Antibody variants against a MazG nucleotide pyrophosphohydrolase domain

The binder covers a largely helical surface of a MazG nucleotide pyrophosphohydrolase domain protein from Planctomycetota, where an exposed phenylalanine and an arginine lie between acidic side chains. All structures and binding effects described here are computed estimates that still need confirming by experiment.

Target sequence: MNREPNNADRAAWAENALEVFTVETYCGRYPRNLERDDLETAVGDLIADLLHYANRKGLDTDEILRSASFHFEAELAEEAQNV

Starting antibody Fv: VH: EVQLVESGGGLVQPGGSLRLSCAASGFTISLHIMNWVRQAPGKGLEWVGEIQNKLLGGTTHYAESVKGRFTISRDDSKNSLYLQMNSLKTEDTAVYYCARIAAMKTSGSGLAVYFDPWGQGTTVTVSS VL: DIVMTQTPLSLSVTPGQPASISCKSSQSLLESSGTDGLNWVLQKPGQSPQRLIYEASKRFSGVPDRFSGSGSGTDFTLKISRVEAEDVGVYYCMQFRRPLTFGQGTKLEIK

Backbone model:
Amino acid sequence: MNREPNNADRAAWAENALEVFTVETYCGRYPRNLERDDLETAVGDLIADLLHYANRKGLDTDEILRSASFHFEAELAEEAQNV
Amino acid sequence: EVQLVESGGGLVQPGGSLRLSCAASGFTISLHIMNWVRQAPGKGLEWVGEIQNKLLGGTTHYAESVKGRFTISRDDSKNSLYLQMNSLKTEDTAVYYCARIAAMKTSGSGLAVYFDPWGQGTTVTVSS
Amino acid sequence: DIVMTQTPLSLSVTPGQPASISCKSSQSLLESSGTDGLNWVLQKPGQSPQRLIYEASKRFSGVPDRFSGSGSGTDFTLKISRVEAEDVGVYYCMQFRRPLTFGQGTKLEIK
């Protein structure tokens, strides 16, 4: 039973979303089957498209990215303490 | 220990320009939102602006009082933050601090946000 | 912009007596997590600001327990149960939505 997520859990959730995305945008390929350069590009493309989605929904994209940096920083710091 | 040290302050005439530097040690600025905060003599603290980490777009935001005149930049390879101040006015006279926004997880799913560290400040005087 | 209003702006206290500082925000600082994004900082004479309280009520490590914060939403209070000489300085409340704003500051002096 996994009571609290760690960063490996968070990355796995992101991979699930990325998998749906790359199947649509990379000719049916899964993230695990992309070379490093293609994987970096696919991650960047998904980030860009999430910003397009947010923009079309009238969400504040600058604030979204600001919040993401707070969470990422805090989650990295938490991991460093628990290792 | 984490530390920020500002430099580049001095005396300048109205309409002039000045560039402030902020050197970080004990941490890398690459993942952090960095800020400038100023304090005019005998007055309170005033936020000047912030710059996002480059990975997430490196976007800058400014207080209305400095917008169009001040530019924040960062050089992650030198672990440094900069403030370019143009068209300086006497009301820009202040001690200028750089500060890092830090975040941490708190109990109850909270996310605390705060400035840590603050620099020691560098003084800019704009006078005829 | 979120306006932060502190009262009083100046406070003169006999050592050992309590002090209380009010901060009111023009908009709620309550986050969806149920915590308030309100900080208190202290600027001692001749020094840069230093962190004191986060999430309206929680002390940073090294901050004496005579400091306590309370409040939620738009109304916040910083209390010092027994003022000491080292507590002299200017106290600011602040918030982190853009544009970032501070209260005007409350100068604490010893009588």

HC and LC mark the binder's heavy and light chains, and numbering runs sequentially along each chain instead of following an antibody scheme. Each variant is made from, and compared with, the best design so far, called the reference. At first this is the starting Fv.

The first variant combines HC A103N with LC F96D. HC Ala103, in CDR-H3, rests against target Phe70 and hydrogen-bonds through its backbone to target Glu73, while LC Phe96, in CDR-L3, makes a backbone hydrogen bond to target Arg66. The binder bearing both mutations is predicted to engage the target less tightly than the reference does. No reliable bound structure emerges, and neither mutation can be singled out.

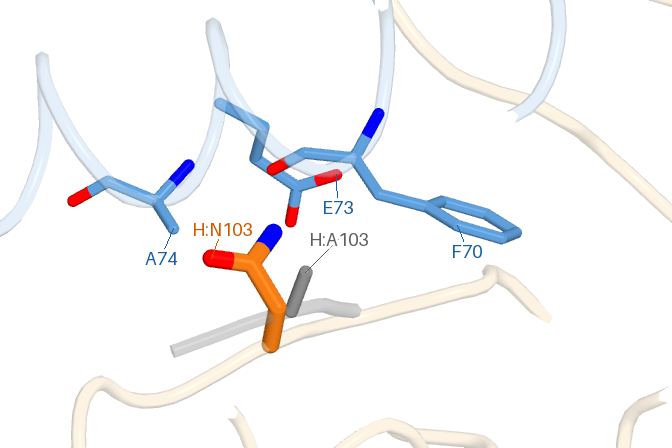
HC A103N is laid onto the reference pose beside target Phe70, Glu73 and Ala74, with the old side chain gray, the new one orange and target residues blue. Only one of the repeated predictions is pictured each time, with dashes for its possible hydrogen bonds; the text counts only contacts that most of the models share.

HC M104V changes a CDR-H3 methionine that only grazes target Ala74. After this mutation, the binder likely binds as before, so the reference stays. Valine makes the same marginal contact, which suggests that this side chain contributes little.

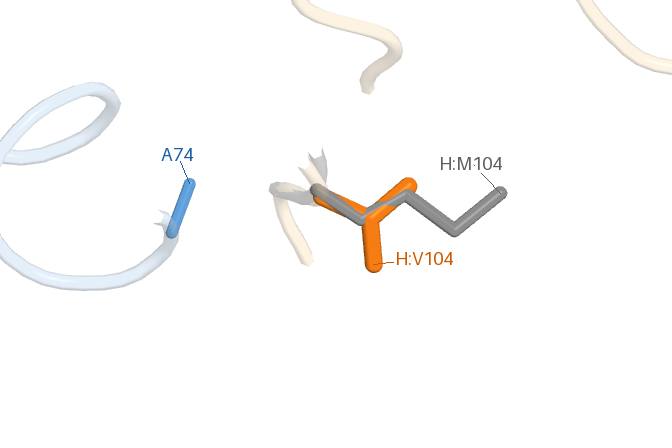
HC M104V is shown beside target Ala74.

HC A102K and HC L111Q both fall in CDR-H3. HC Ala102 brushes target Glu73, and HC Leu111 lies against target Phe70 and His71. The binder with this pair should bind less avidly than the reference, according to the prediction. Its placement is uncertain. A polar glutamine may cover the target's rings poorly, though the lysine could also be responsible.

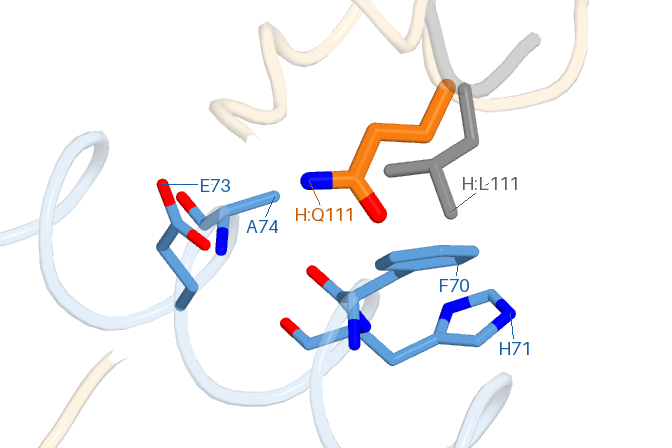
HC L111Q is overlaid on the reference pose near target Phe70, His71, Glu73 and Ala74.

LC L100M replaces a CDR-L3 leucine that just reaches target Arg66. Predicted affinity after the mutation is essentially unchanged, and leucine is kept. Methionine touches the arginine just as lightly, so one peripheral nonpolar side chain seems about as useful as the other.

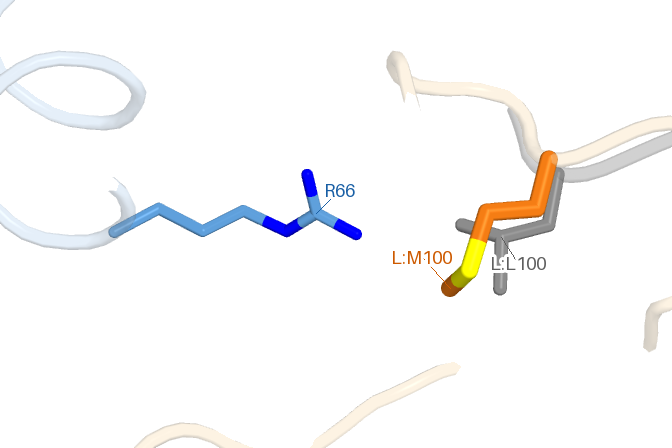
LC L100M is shown next to target Arg66.

HC A103D alters only the alanine that meets target Phe70 and Glu73. On this prediction, the mutation would make binding weaker. There is no dependable model of the new contacts, but aspartate would plausibly put a negative charge against a nonpolar ring and close to a glutamate, both unfavorable settings.

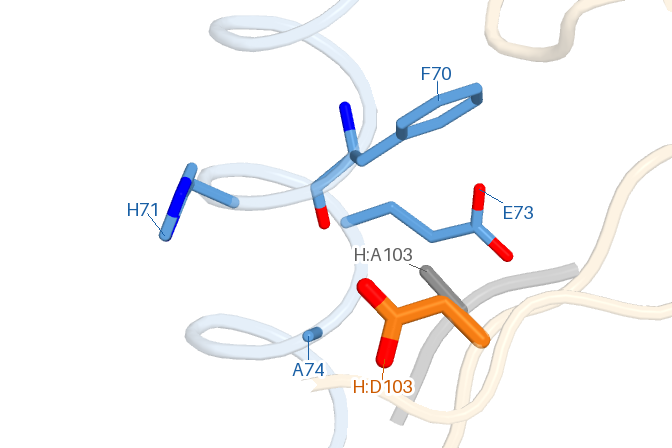
HC A103D is placed on the reference pose among target Phe70, His71, Glu73 and Ala74.

HC A103H changes the same alanine, this time with HC K105W. HC Lys105 lies along target Ala74 and Glu75, forming a salt bridge with the latter, and sits near the like charge of target Arg10. The binder bearing these mutations is expected to engage the target less tightly than the reference does. The complex cannot be modelled with confidence. The larger rings may crowd CDR-H3, but their effects are not separated.

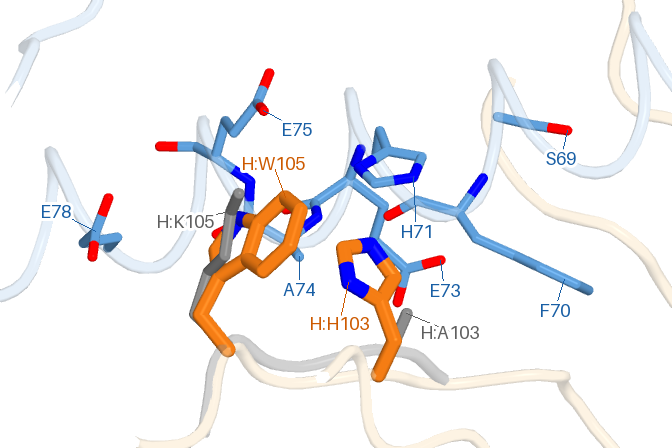
HC K105W and HC A103H are laid onto the reference pose near target Phe70, Glu73, Ala74, Glu75 and Glu78.

HC Q52H comes with LC R98K. HC Gln52, in CDR-H2, skims target Leu65, Arg66 and Ser69. LC Arg98, in CDR-L3, forms a salt bridge with target Glu63 but also presses against the positively charged target Arg66. After both mutations, the binder is predicted to bind much as before, and neither is kept. HC His52 now packs against target Arg66, and LC Lys98 pairs with target Asp62. Hydrogen bonds also appear from HC Asn53 to target Ser69 and from HC Lys105 to target His71. The rearranged contacts apparently bring no net benefit.

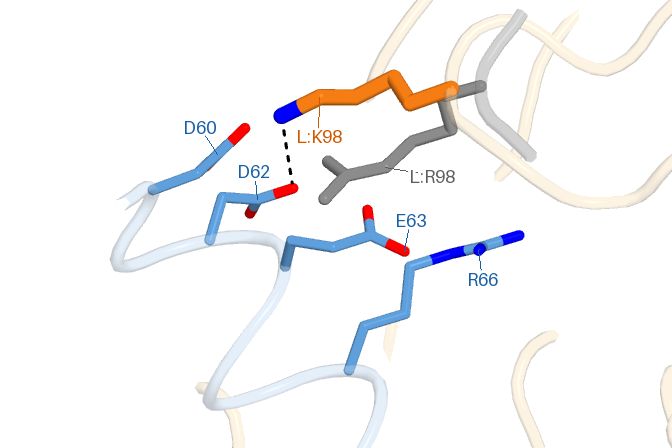
LC R98K is shown with target Asp60, Asp62, Glu63 and Arg66.

HC L31D is paired with LC R98L. HC Leu31, in CDR-H1, lightly touches target Phe72 and Leu76, while LC Arg98 meets target Glu63 and Arg66. By the prediction, the binder with these mutations should bind far more avidly than the reference, and it becomes the new reference. LC Leu98 packs against target Arg66 and makes a backbone hydrogen bond to target Glu63, whereas HC Asp31 only grazes target Glu73. Elsewhere, HC Asn53 hydrogen-bonds to target Ser69 and HC Leu55 settles against target Ser69 and Phe72, while HC His32 and HC Ile33 lose packing on target Glu73 and Arg66, respectively. Relief of repulsion between the arginines is a plausible cause, although this variant does not isolate it.

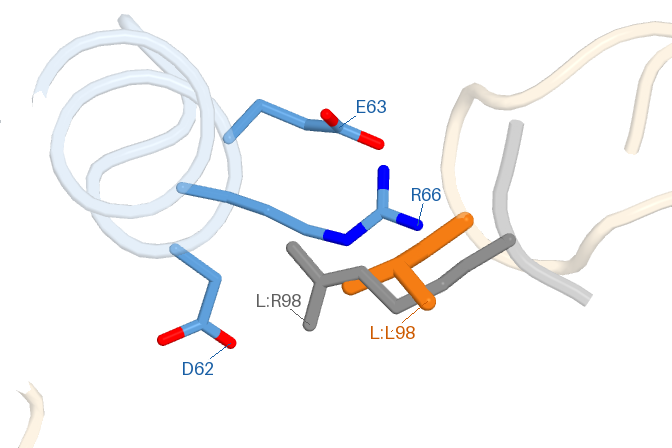
LC R98L is shown with target Asp62, Glu63 and Arg66.

LC R97M replaces a CDR-L3 arginine that lies against target Glu63. Computed affinity after the mutation is about the same, so arginine stays. Methionine preserves the packing, suggesting that this contact depends little on charge.

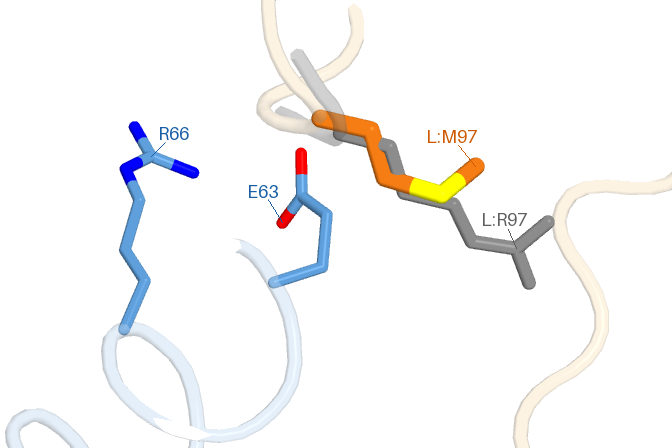
LC R97M appears beside target Glu63 and Arg66.

LC L98N exchanges the leucine that contacts target Glu63 and Arg66 for a polar residue of similar size. On this prediction, the mutation would weaken binding. Asparagine keeps the backbone hydrogen bond to target Glu63 but no longer packs against target Arg66. HC Leu55 also loses its contact with target Ser69, while HC His32 regains packing on target Glu73. The leucine's nonpolar contact with the arginine therefore seems useful in itself.

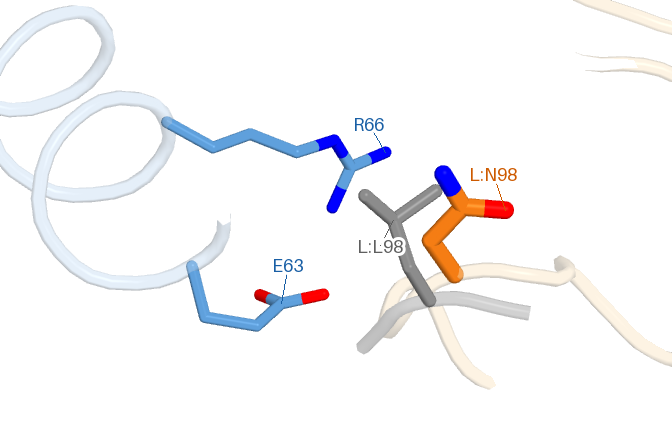
LC L98N is drawn with target Glu63 and Arg66.

HC I33F enlarges a CDR-H1 residue that, in the reference, rests on target Phe70. The binder bearing it is predicted to engage the target more tightly than the reference does, and the mutation is carried forward. HC Phe33 spans target Arg66, Ser69 and Phe70, although HC Leu55 loses its packing on that serine. The broad ring probably covers this turn of the helix more fully than isoleucine can.

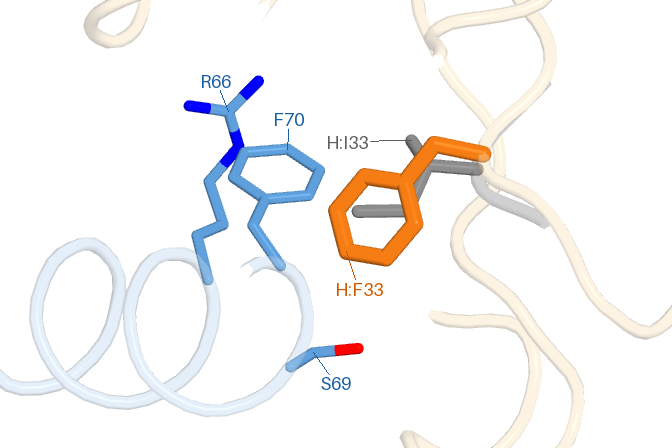
HC I33F is shown against target Arg66, Ser69 and Phe70.

HC S109T alters a CDR-H3 serine with no lasting contact to the target. After this mutation, the binder is expected to bind as before, and serine is retained. Threonine only brushes target His71, presumably too lightly to matter.

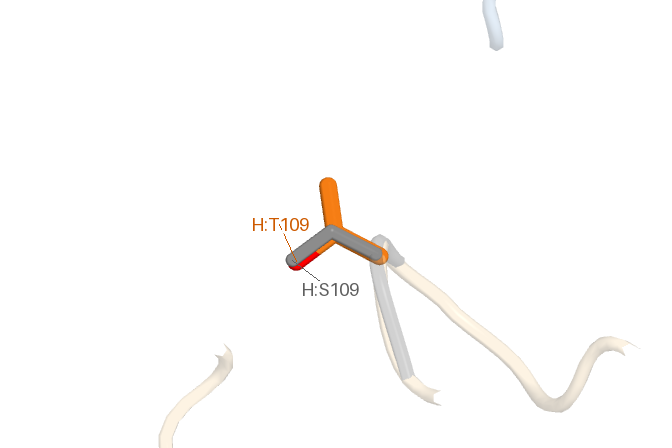
HC S109T is shown with no target residue near enough to draw.

HC G108P and HC G110A replace glycines in CDR-H3. The first just reaches Glu4 in a target loop, and the second has no stable contact. The binder with both should bind about as avidly as the reference on this prediction, so neither is adopted. HC Pro108 packs against target Glu4 and Pro5, HC Ala110 still lacks a steady partner, and HC Lys105 gains a hydrogen bond to target His71. These additions at the rim seem to count for little.

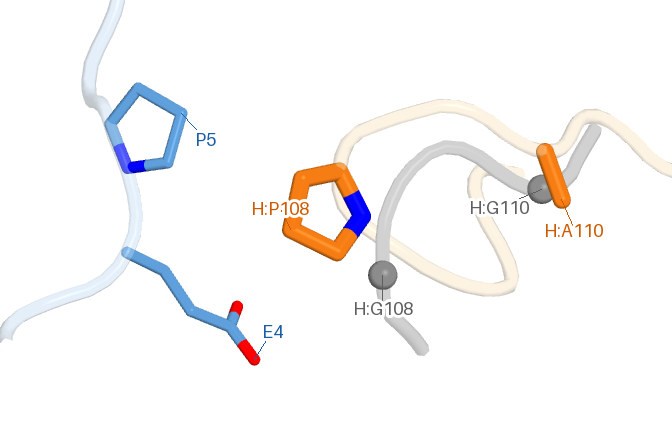
HC G108P and HC G110A are shown with target Glu4 and Pro5.

HC L56I is combined with LC L98A. HC Leu56, in CDR-H2, covers target Leu65 and Ser69, and LC Leu98 contacts target Glu63 and Arg66. Predicted affinity after these mutations is reduced. HC Ile56 keeps the same partners, but LC Ala98 scarcely reaches its own. This points to the shortened LC side chain, in line with LC L98N, without excluding a cost from the isoleucine.

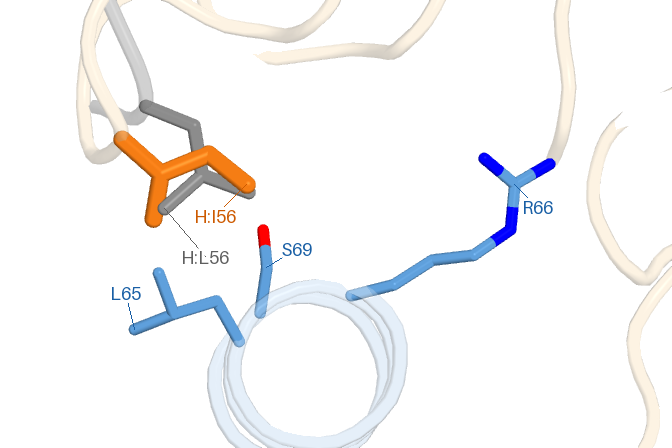
HC L56I is drawn beside target Leu65, Arg66 and Ser69.

HC N53Y and HC V113F introduce aromatic rings. HC Asn53, in CDR-H2, hydrogen-bonds to target Ser69, and HC Val113, in CDR-H3, sits against target Phe70. On this prediction, the pair would make binding far weaker. No trustworthy pose results. Either ring may be too large for its site, and the asparagine's hydrogen bond may be lost.

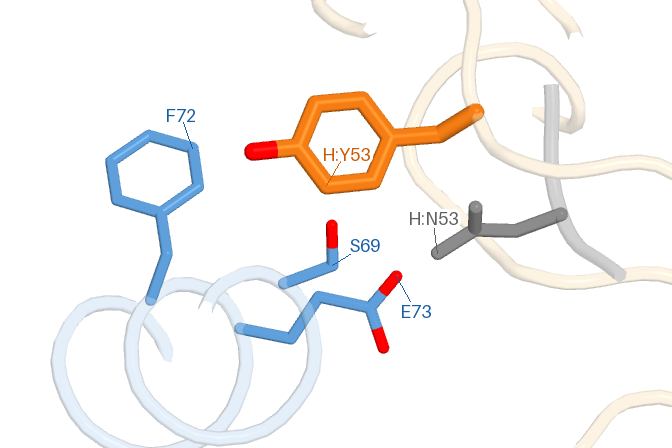
HC N53Y is shown with target Ser69, Phe72 and Glu73.

HC F33D comes with HC L55Q. HC Phe33 covers target Arg66, Ser69 and Phe70, while HC Leu55, in CDR-H2, leans on target Phe72. The binder bearing both is predicted to engage the target far less tightly than the reference does. Its contacts cannot be assigned reliably. Both mutations put polar groups where nonpolar side chains meet target rings, a likely cost that cannot be divided between them.

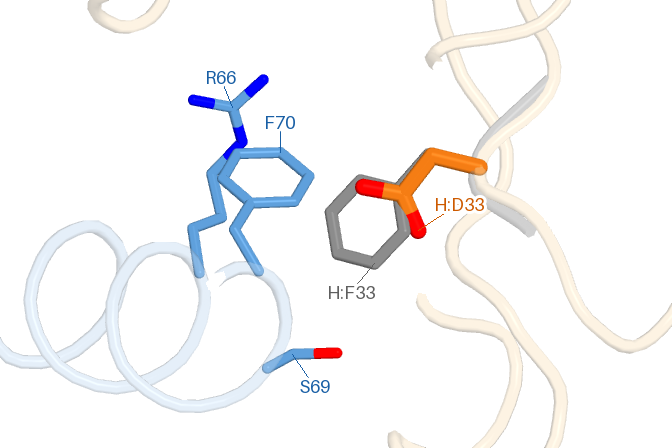
HC F33D is overlaid on the reference pose beside target Arg66, Ser69 and Phe70.

HC A103V and HC L111V enlarge one CDR-H3 side chain and shorten another. In the reference, HC Ala103 touches target Phe70, and HC Leu111 touches target Phe70 and His71. After these mutations, the binder is predicted to bind tighter, and both are kept. HC Val103 reaches target Phe70, Glu73 and Ala74, and HC Val111 meets target Phe70, His71 and Ala74, while HC Lys105 loses its salt bridge to target Glu75. Together, the compact nonpolar side chains probably fit the helix more closely, though neither is tested alone.

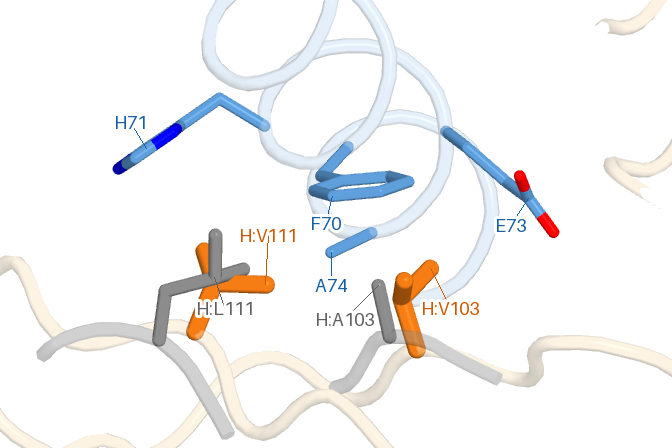
HC L111V and HC A103V are shown with target Phe70, His71, Glu73 and Ala74.

This last variant is the best overall and is predicted to bind far more tightly than the start, with a confidently modelled interface. It carries HC L31D, HC I33F, HC A103V, HC L111V and LC R98L.

Final sequence: VH: EVQLVESGGGLVQPGGSLRLSCAASGFTISDHFMNWVRQAPGKGLEWVGEIQNKLLGGTTHYAESVKGRFTISRDDSKNSLYLQMNSLKTEDTAVYYCARIAVMKTSGSGVAVYFDPWGQGTTVTVSS VL: DIVMTQTPLSLSVTPGQPASISCKSSQSLLESSGTDGLNWVLQKPGQSPQRLIYEASKRFSGVPDRFSGSGSGTDFTLKISRVEAEDVGVYYCMQFRLPLTFGQGTKLEIK

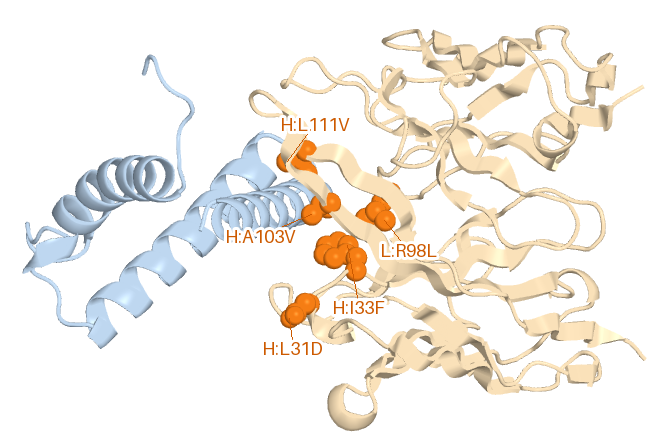
The whole final complex is shown with the target pale blue, the binder pale orange and the side chains that differ from the start as orange spheres.

The predictions favor a close nonpolar fit around target Phe70, with an aromatic ring at HC 33 and aliphatic side chains at HC 101, 103, 111 and 113. HC Leu55 and HC Leu56 extend this cover to target Phe72 and Leu65. At target Arg66, the favored arrangement combines a salt bridge from HC Glu50 with an uncharged, leucine-sized nonpolar side chain at LC 98. Hydrogen bonds complete the modelled interface, from HC His32 to target Glu73, from HC Asn53 to target Ser69, and through the CDR-L3 backbone to target Glu63 and Arg66.

The predictions disfavor aspartate at HC 103 and asparagine at LC 98. Paired mutations suggest, less directly, avoiding a positive or very small residue at LC 98, polar replacements against the target's phenylalanines, and bulky rings at HC 53, 103, 105 and 113. The mutations tried at HC 104, HC 108 to 110, LC 97 and LC 100 leave predicted binding much the same.